# Side-chain replacements in a minibinder for a WXG100 protein

The target is a WXG100 family type VII secretion target.

Target sequence: MADTGQRRADHAKGLGGVSSLESARNSVEKIQDNVAQIAARSGVGGDEGQALLKLFRSWTGESQKVVVQISKMINALQENVDSANRLAQENRDLTEVLNSKTSQGVFEALR

Starting binder sequence: SEEERRRRARERAERHAKRLEARGAKVEVRELQLGSVAMLIRLVEENEVRLWLIVFYPSGKVEVLAGIVFRFDPETGKVTTEDTEALAEELLSE

Modelled complex:
């Protein structure tokens, strides 16, 4: 049986959420790269630069926890999109629940 | 004096840390060599995470060395990030 436009549209809506999360992850990683470049130059600044290098590493470690949680959100959303496409008619409700729980899960894990 | 400038930098950082902690932030304050004071700030609010590394210098200068804001819009499912330097300056104004 030929695929319908409704099933493709529902799959595309779910992948839109994944795309948004991937964009956010890339943005955090770009900021991490910029911070790494700044941190590499801080040791040249003498004793205060060496102390700051440790703080940059700590900042990067905390930011990496955000990256990991975003990756978990992406994986969970992709699994639910695939299930919703197979079930077809429940996709709207499932997407709404995932958006609510995904936001709360990331912020709860970062507390 | 130099001692007074270092004391003022520490007091300023501690004052801001108390205000941020009252909002639910987790704040690490560390005195650096030469009297600068660094703050590592994590503030988690509904649909938003802010993470900063800020230094208070004895000169009175404040510098944001690193910062992110991760914000989620539950209505659209969109996620944004933005430069937090302006927001940090607003929160740290005297």
């Amino acid at each position: 049986m030929a695929d319908t436009g409704q099933r493709r549209a529902d799959h595309a809506k779910g992948l839109g959420g994944v795309s948004s999360l991937e964009s956010a992850r890339n943005s955090v990683e770009k900021i991490q790269d910029n911070v790494a470049q700044i941190a590499a130059r801080s040791g040249v600044g003498g004793d205060e630069g060496q102390a700051l290098l440790k703080l940059f590493r700590s900042w990067t470690g905390e930011s990496q926890k955000v990256v990991v949680q975003i990756s978990k959100m992406i994986n969970a959303l992709q699994e639910n999109v695939d299930s919703a496409n197979r079930l077809a008619q429940e996709n709207r409700d499932l997407t709404e629940v995932l958006n609510s729980k995904t936001s709360q899960g990331v912020f709860e894990a970062l507390r | 004096s130099e001692e007074e400038r270092r004391r003022r930098a520490r007091e300023r950082a501690e004052r801001h840390a108390k205000r941020l902690e009252a909002r639910g932030a987790k704040v690490e304050v560390r005195e650096l060599q030469l009297g600068s004071v660094a703050m590592l700030i994590r503030l988690v609010e509904e649909n938003e995470v802010r993470l900063w590394l800020i230094v208070f210098y004895p000169s009175g200068k404040v510098e944001v060395l690193a910062g992110i804001v991760f914000r989620f819009d539950p209505e659209t499912g969109k996620v944004t990030t933005e430069d937090t330097e302006a927001l940090a300056e607003e929160l740290l104004s005297e």

All structures and outcomes here come from computed predictions, not from measurements.

## Trial 1: Position 66

The first replacement is A to I at position 66, in the binder's fourth strand. The starting design cannot be placed reliably on the target, so the alanine has no contacts to describe.

If this replacement is made, the target is predicted to find the binder a looser partner. The placement remains uncertain, and no contacts explain the result. The starting design stays as the template, the best design so far, on which each trial builds.

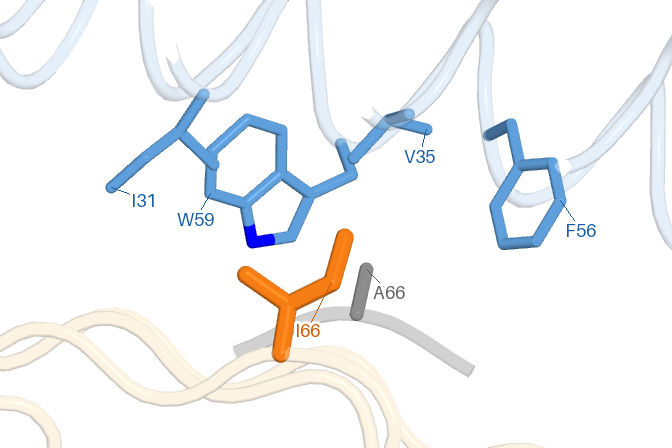
A to I at binder position 66, with the old side chain in gray, the new one in orange, and target I31, V35, F56 and W59 in blue. Only one of the repeated predictions is pictured each time, with dashes for its possible hydrogen bonds; only those that persist from model to model count as bonds in the text.

## Trial 2: Position 33

Next comes Q to P at position 33, in a binder loop. The glutamine's contacts are likewise unknown.

Relative to the template, this variant is predicted to bind far better. The binder now has a well-defined placement, with its P33 against target D47 and E48. Proline restricts the backbone, so it may hold the loop in a shape that suits this site. The variant becomes the template.

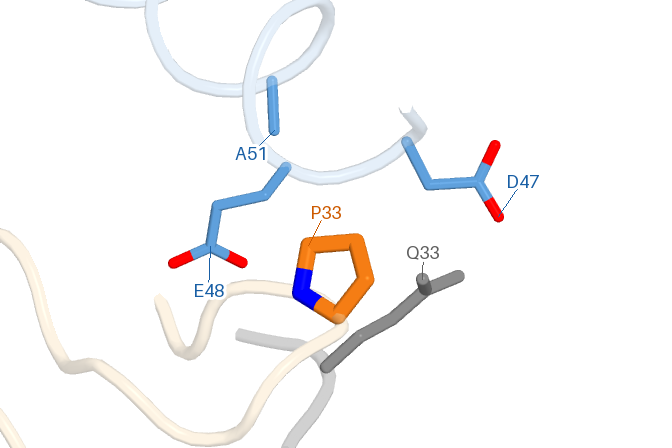
Q to P at binder position 33, with target D47, E48 and A51.

## Trial 3: Position 36

Consider S to K at position 36, in the binder's second strand. The serine forms a hydrogen bond with target E48.

The lysine mutant is expected to bind less avidly than the template, and is set aside. Lysine lies against target E48 and forms a salt bridge with it, but binder L32 and L34 lose their contacts with that glutamate, including a backbone hydrogen bond from L34. The new charge pair apparently costs more than it supplies.

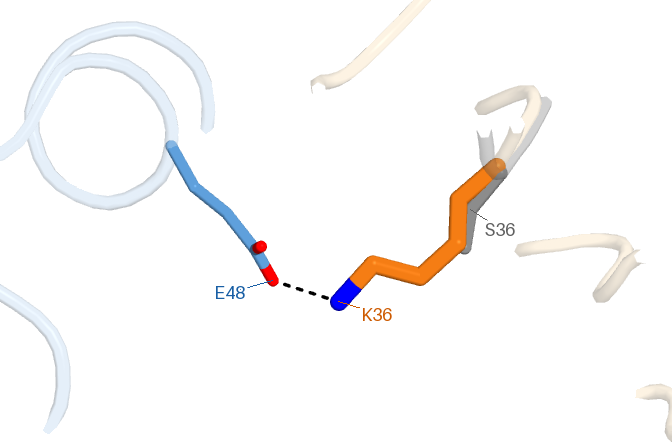
S to K at binder position 36, with target E48 and the old binder superimposed on the new placement.

## Trial 4: Position 40

Let's talk about L to Y at position 40, also in the second strand, where leucine rests against target S58 and W59.

It hurts predicted binding, so leucine stays. Tyrosine still touches target W59 but exchanges S58 for E62. A larger ring with a polar tip may fit less well here than a compact aliphatic side chain.

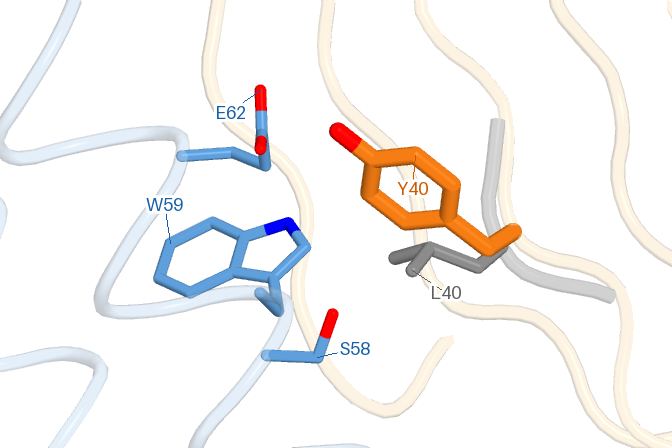
L to Y at binder position 40, with target S58, W59 and E62.

## Trial 5: Position 66

We return to the fourth strand for A to S at position 66. In the present template, the alanine touches target W59.

Predicted binding after this replacement is greatly reduced, and the template is kept. The binder no longer has a reliable placement. A hydroxyl may be costly to bury beside tryptophan. Since isoleucine also fares worse, although in the starting design, this position seems to prefer a residue both small and nonpolar.

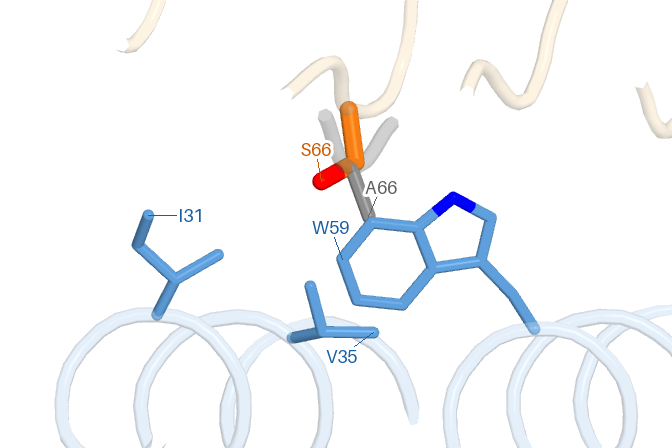
A to S at binder position 66, with target I31, V35 and W59.

## Trial 6: Position 81

The replacement is T to V at position 81, in the binder's fifth strand. Threonine touches target A24 and forms a hydrogen bond with target S27.

With valine in place, the target is predicted to find the binder a tighter partner. Valine gives up the hydrogen bond and sits against target A24, S27 and V28. Exchanging a hydroxyl for a methyl preserves the branched shape and probably suits this largely nonpolar helix face.

Contacts also shift elsewhere. For example, binder A66 reaches target V35 and binder E46 gains a backbone hydrogen bond with target V106, while binder E75 loses one to target K13. This variant becomes the template.

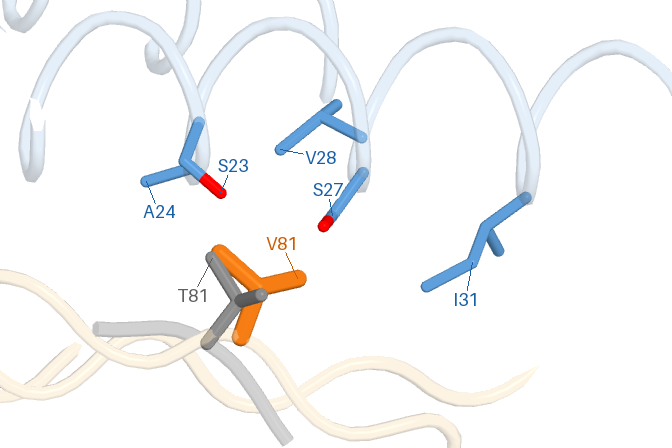
T to V at binder position 81, with target S23, A24, S27, V28 and I31.

## Trial 7: Position 34

Now take L to F at position 34, in a binder loop. Leucine touches target E48 and hydrogen-bonds to it through the backbone.

Relative to the template, this variant is predicted to bind worse, and it is dropped. Phenylalanine still meets target E48, but the hydrogen bond disappears, as does one from the backbone of binder V79 to target S20. The rigid ring may disturb how the loop sits.

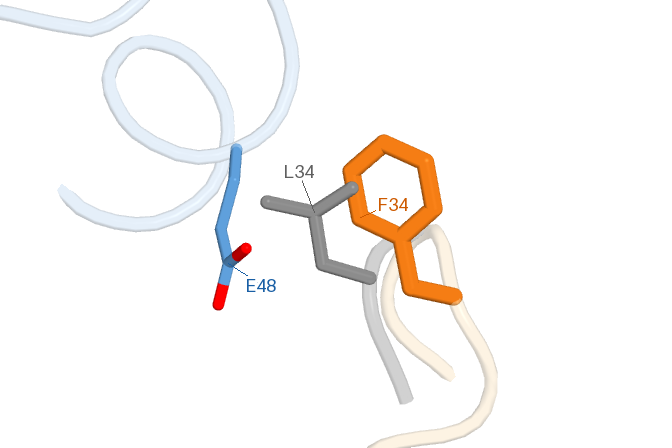
L to F at binder position 34, with target E48.

## Trial 8: Position 70

Here the replacement is F to W at position 70, in the fourth strand. Phenylalanine lies among target V28, V66 and F107.

The tryptophan mutant is expected to bind less avidly than the template, so phenylalanine stays. Tryptophan keeps those neighbors and adds target S63, while the backbone hydrogen bond between binder E46 and target V106 is lost. The larger ring may crowd this hydrophobic site.

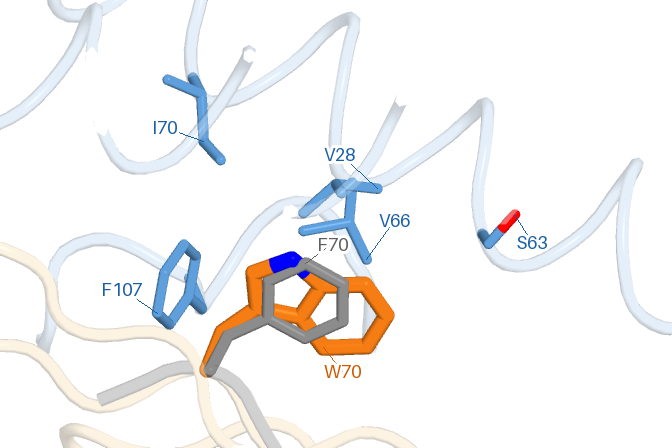
F to W at binder position 70, with target V28, S63, V66, I70 and F107.

## Trial 9: Position 51

Let's look at L to Y at position 51, in the binder's third strand. Leucine contacts target W59, E62 and S63.

It hurts predicted binding badly and is not kept. The complex becomes too uncertain for new contacts to be assigned. One possibility is that the space beside target W59 cannot hold a tyrosine ring.

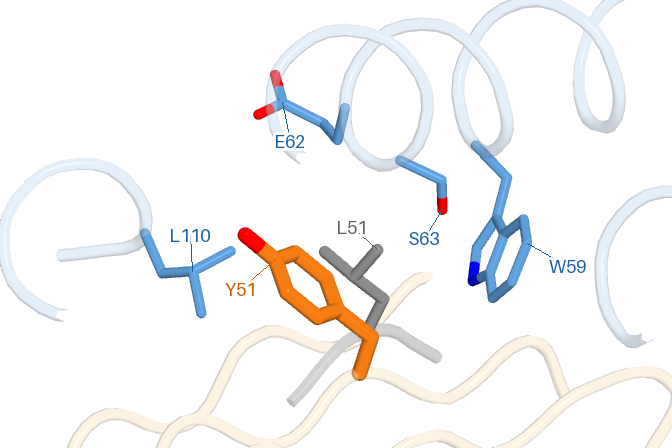
L to Y at binder position 51, with target W59, E62, S63 and L110.

## Trial 10: Position 79

Next is V to A at position 79, in the fifth strand. Valine touches target L21 and A24, and its backbone forms a hydrogen bond with target S20.

Predicted binding after this replacement is greatly improved. Alanine keeps the hydrogen bond and lies against target S20 and L21. Binder F70 now reaches target L21 and M73, and binder V49 reaches target L110, although binder E46 and F72 lose contact with target V106. The smaller side chain probably lets neighboring hydrophobic residues settle more closely onto the target. This variant becomes the template.

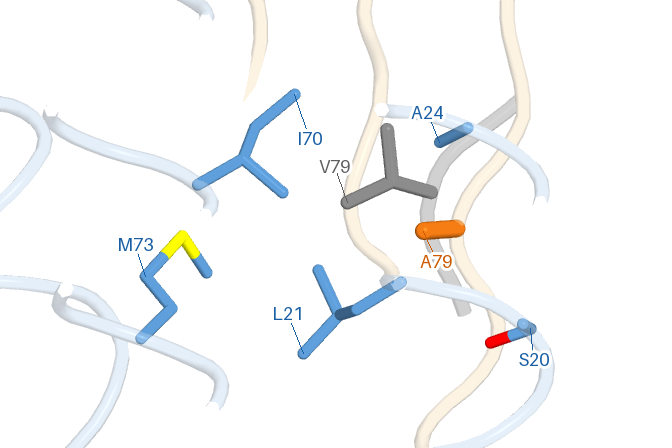
V to A at binder position 79, with target S20, L21, A24, I70 and M73.

## Trial 11: Position 76

Consider T to F at position 76, in a binder loop where threonine only grazes target K13.

If phenylalanine is introduced, the target is predicted to find the binder an essentially unchanged partner. The ring also makes only glancing contact with target K13, so its added surface probably has little to bury against. The template keeps threonine.

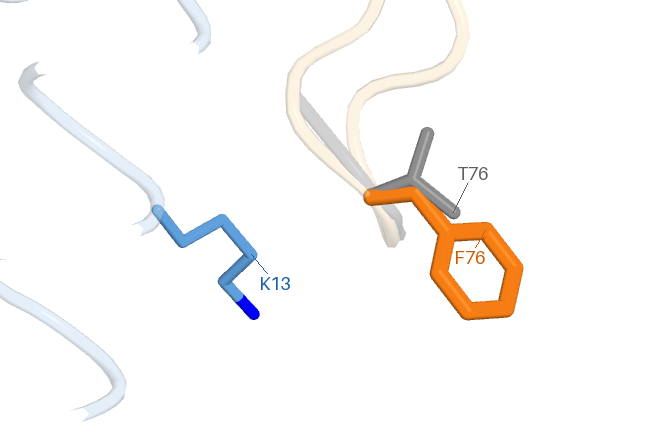
T to F at binder position 76, with target K13.

## Trial 12: Position 83

The replacement is D to E at position 83, a binder loop residue that rests against target I31.

Relative to the template, this variant is predicted to bind about the same. Glutamate keeps that contact, and binder P33 gains one with target A51. Lengthening the side chain while preserving its charge seems to matter little here, and the template stands.

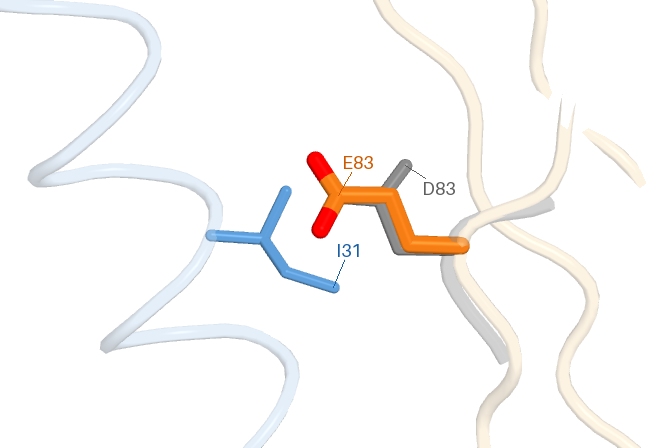
D to E at binder position 83, with target I31.

## Trial 13: Position 34

Now take L to K at position 34. This loop leucine still touches target E48 and makes a backbone hydrogen bond to it.

The lysine mutant is expected to bind much as the template does, and is not adopted. Both interactions survive, but no salt bridge appears. Placing opposite charges near each other does not ensure that they pair.

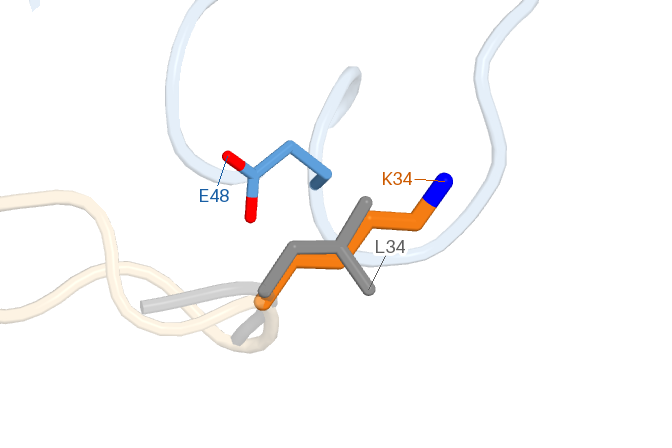
L to K at binder position 34, with target E48.

## Trial 14: Position 34

Let's turn to L to R at position 34, starting from the same leucine contacts with target E48.

It makes little difference to predicted binding, so leucine stays. Arginine preserves both the packing and the backbone hydrogen bond. Leucine, lysine and arginine all keep this bond and fare alike, whereas phenylalanine loses it and fares worse. The backbone interaction therefore seems more important than side-chain charge.

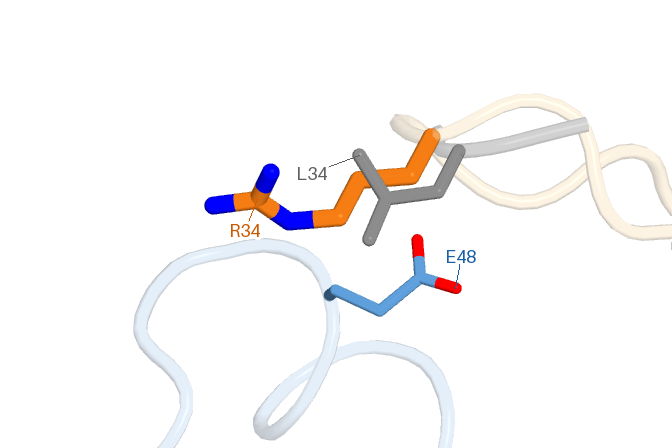
L to R at binder position 34, with target E48.

## Trial 15: Position 53

Next comes L to Y at position 53, in the third strand. Leucine sits against target L55, F56 and W59.

Predicted binding after this replacement is about unchanged, and the template is kept. Tyrosine retains those contacts and adds a hydrogen bond to the backbone of target L52. However, binder L40 loses target S58 and W59, and binder V49 loses target F107. The gain and losses may cancel.

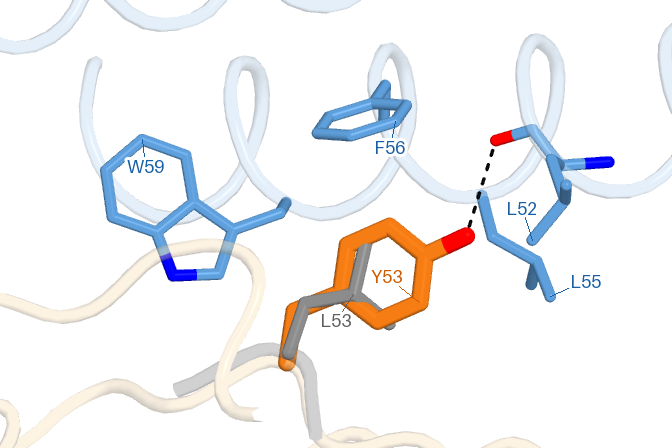
L to Y at binder position 53, with target L52, L55, F56 and W59.

## Trial 16: Position 70

Consider F to K at position 70. This fourth-strand phenylalanine now contacts target L21, A24, V66, I70, M73 and F107.

With lysine here, the target is predicted to find the binder a far looser partner, so phenylalanine stays. The binder shifts, and of those target residues lysine keeps only V66, adding a hydrogen bond to target Q69. Binder K78 meets target S20, but binder R42 and V44 lose interactions around target L110 and R111. A charge probably cannot be buried in this hydrophobic patch without displacing the binder.

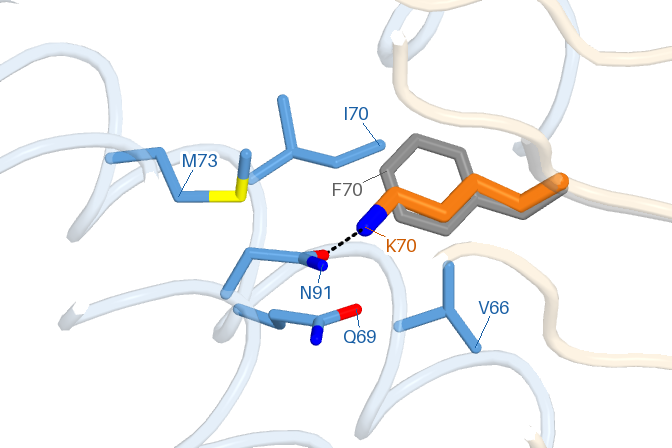
F to K at binder position 70, with target V66, Q69, I70, M73 and N91 and the old binder superimposed on the new placement.

## What this target wants from a binder

The best design carries Q to P at position 33, T to V at position 81 and V to A at position 79. Its interface is modelled with confidence, and it is predicted to bind far better than the start.

Final binder sequence: SEEERRRRARERAERHAKRLEARGAKVEVRELPLGSVAMLIRLVEENEVRLWLIVFYPSGKVEVLAGIVFRFDPETGKATVEDTEALAEELLSE

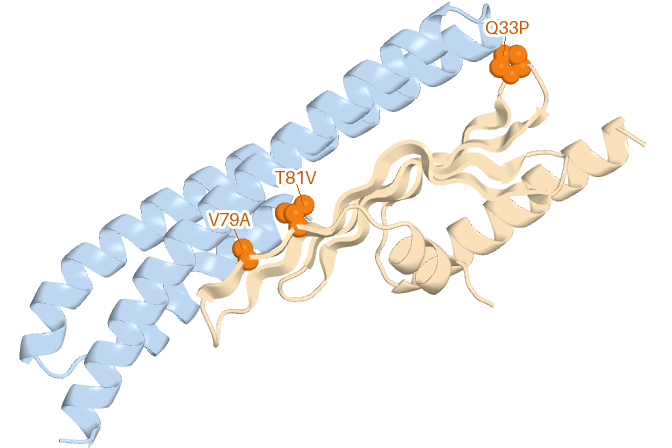
The final complex, with the target in pale blue, the binder in pale orange, and side chains that differ from the start as orange spheres.

The predictions favor a hydrophobic face of binder strands laid against the target's helices. Binder L40, L51, L53, A66 and I68 gather around target W59. Among the residues tried, leucine is preferred at 40 and 51 and alanine at 66, while 53 also accepts tyrosine. Binder F70 and F72 cover the patch containing target L21, M73 and F107. Nearby, the binder does best with a small alanine at 79 and a nonpolar valine at 81.

Beside target D47 and E48, the predictions favor proline at binder position 33, serine at 36, and a residue at 34 that preserves the backbone hydrogen bond. Binder loop positions 76 and 83 tolerate the replacements tried without benefiting.

The predictions argue against larger rings at binder positions 34, 40, 51 and 70, lysine at 36 or 70, and added bulk or polarity at 66. An extra hydrogen bond or salt bridge is best judged together with the contacts it displaces.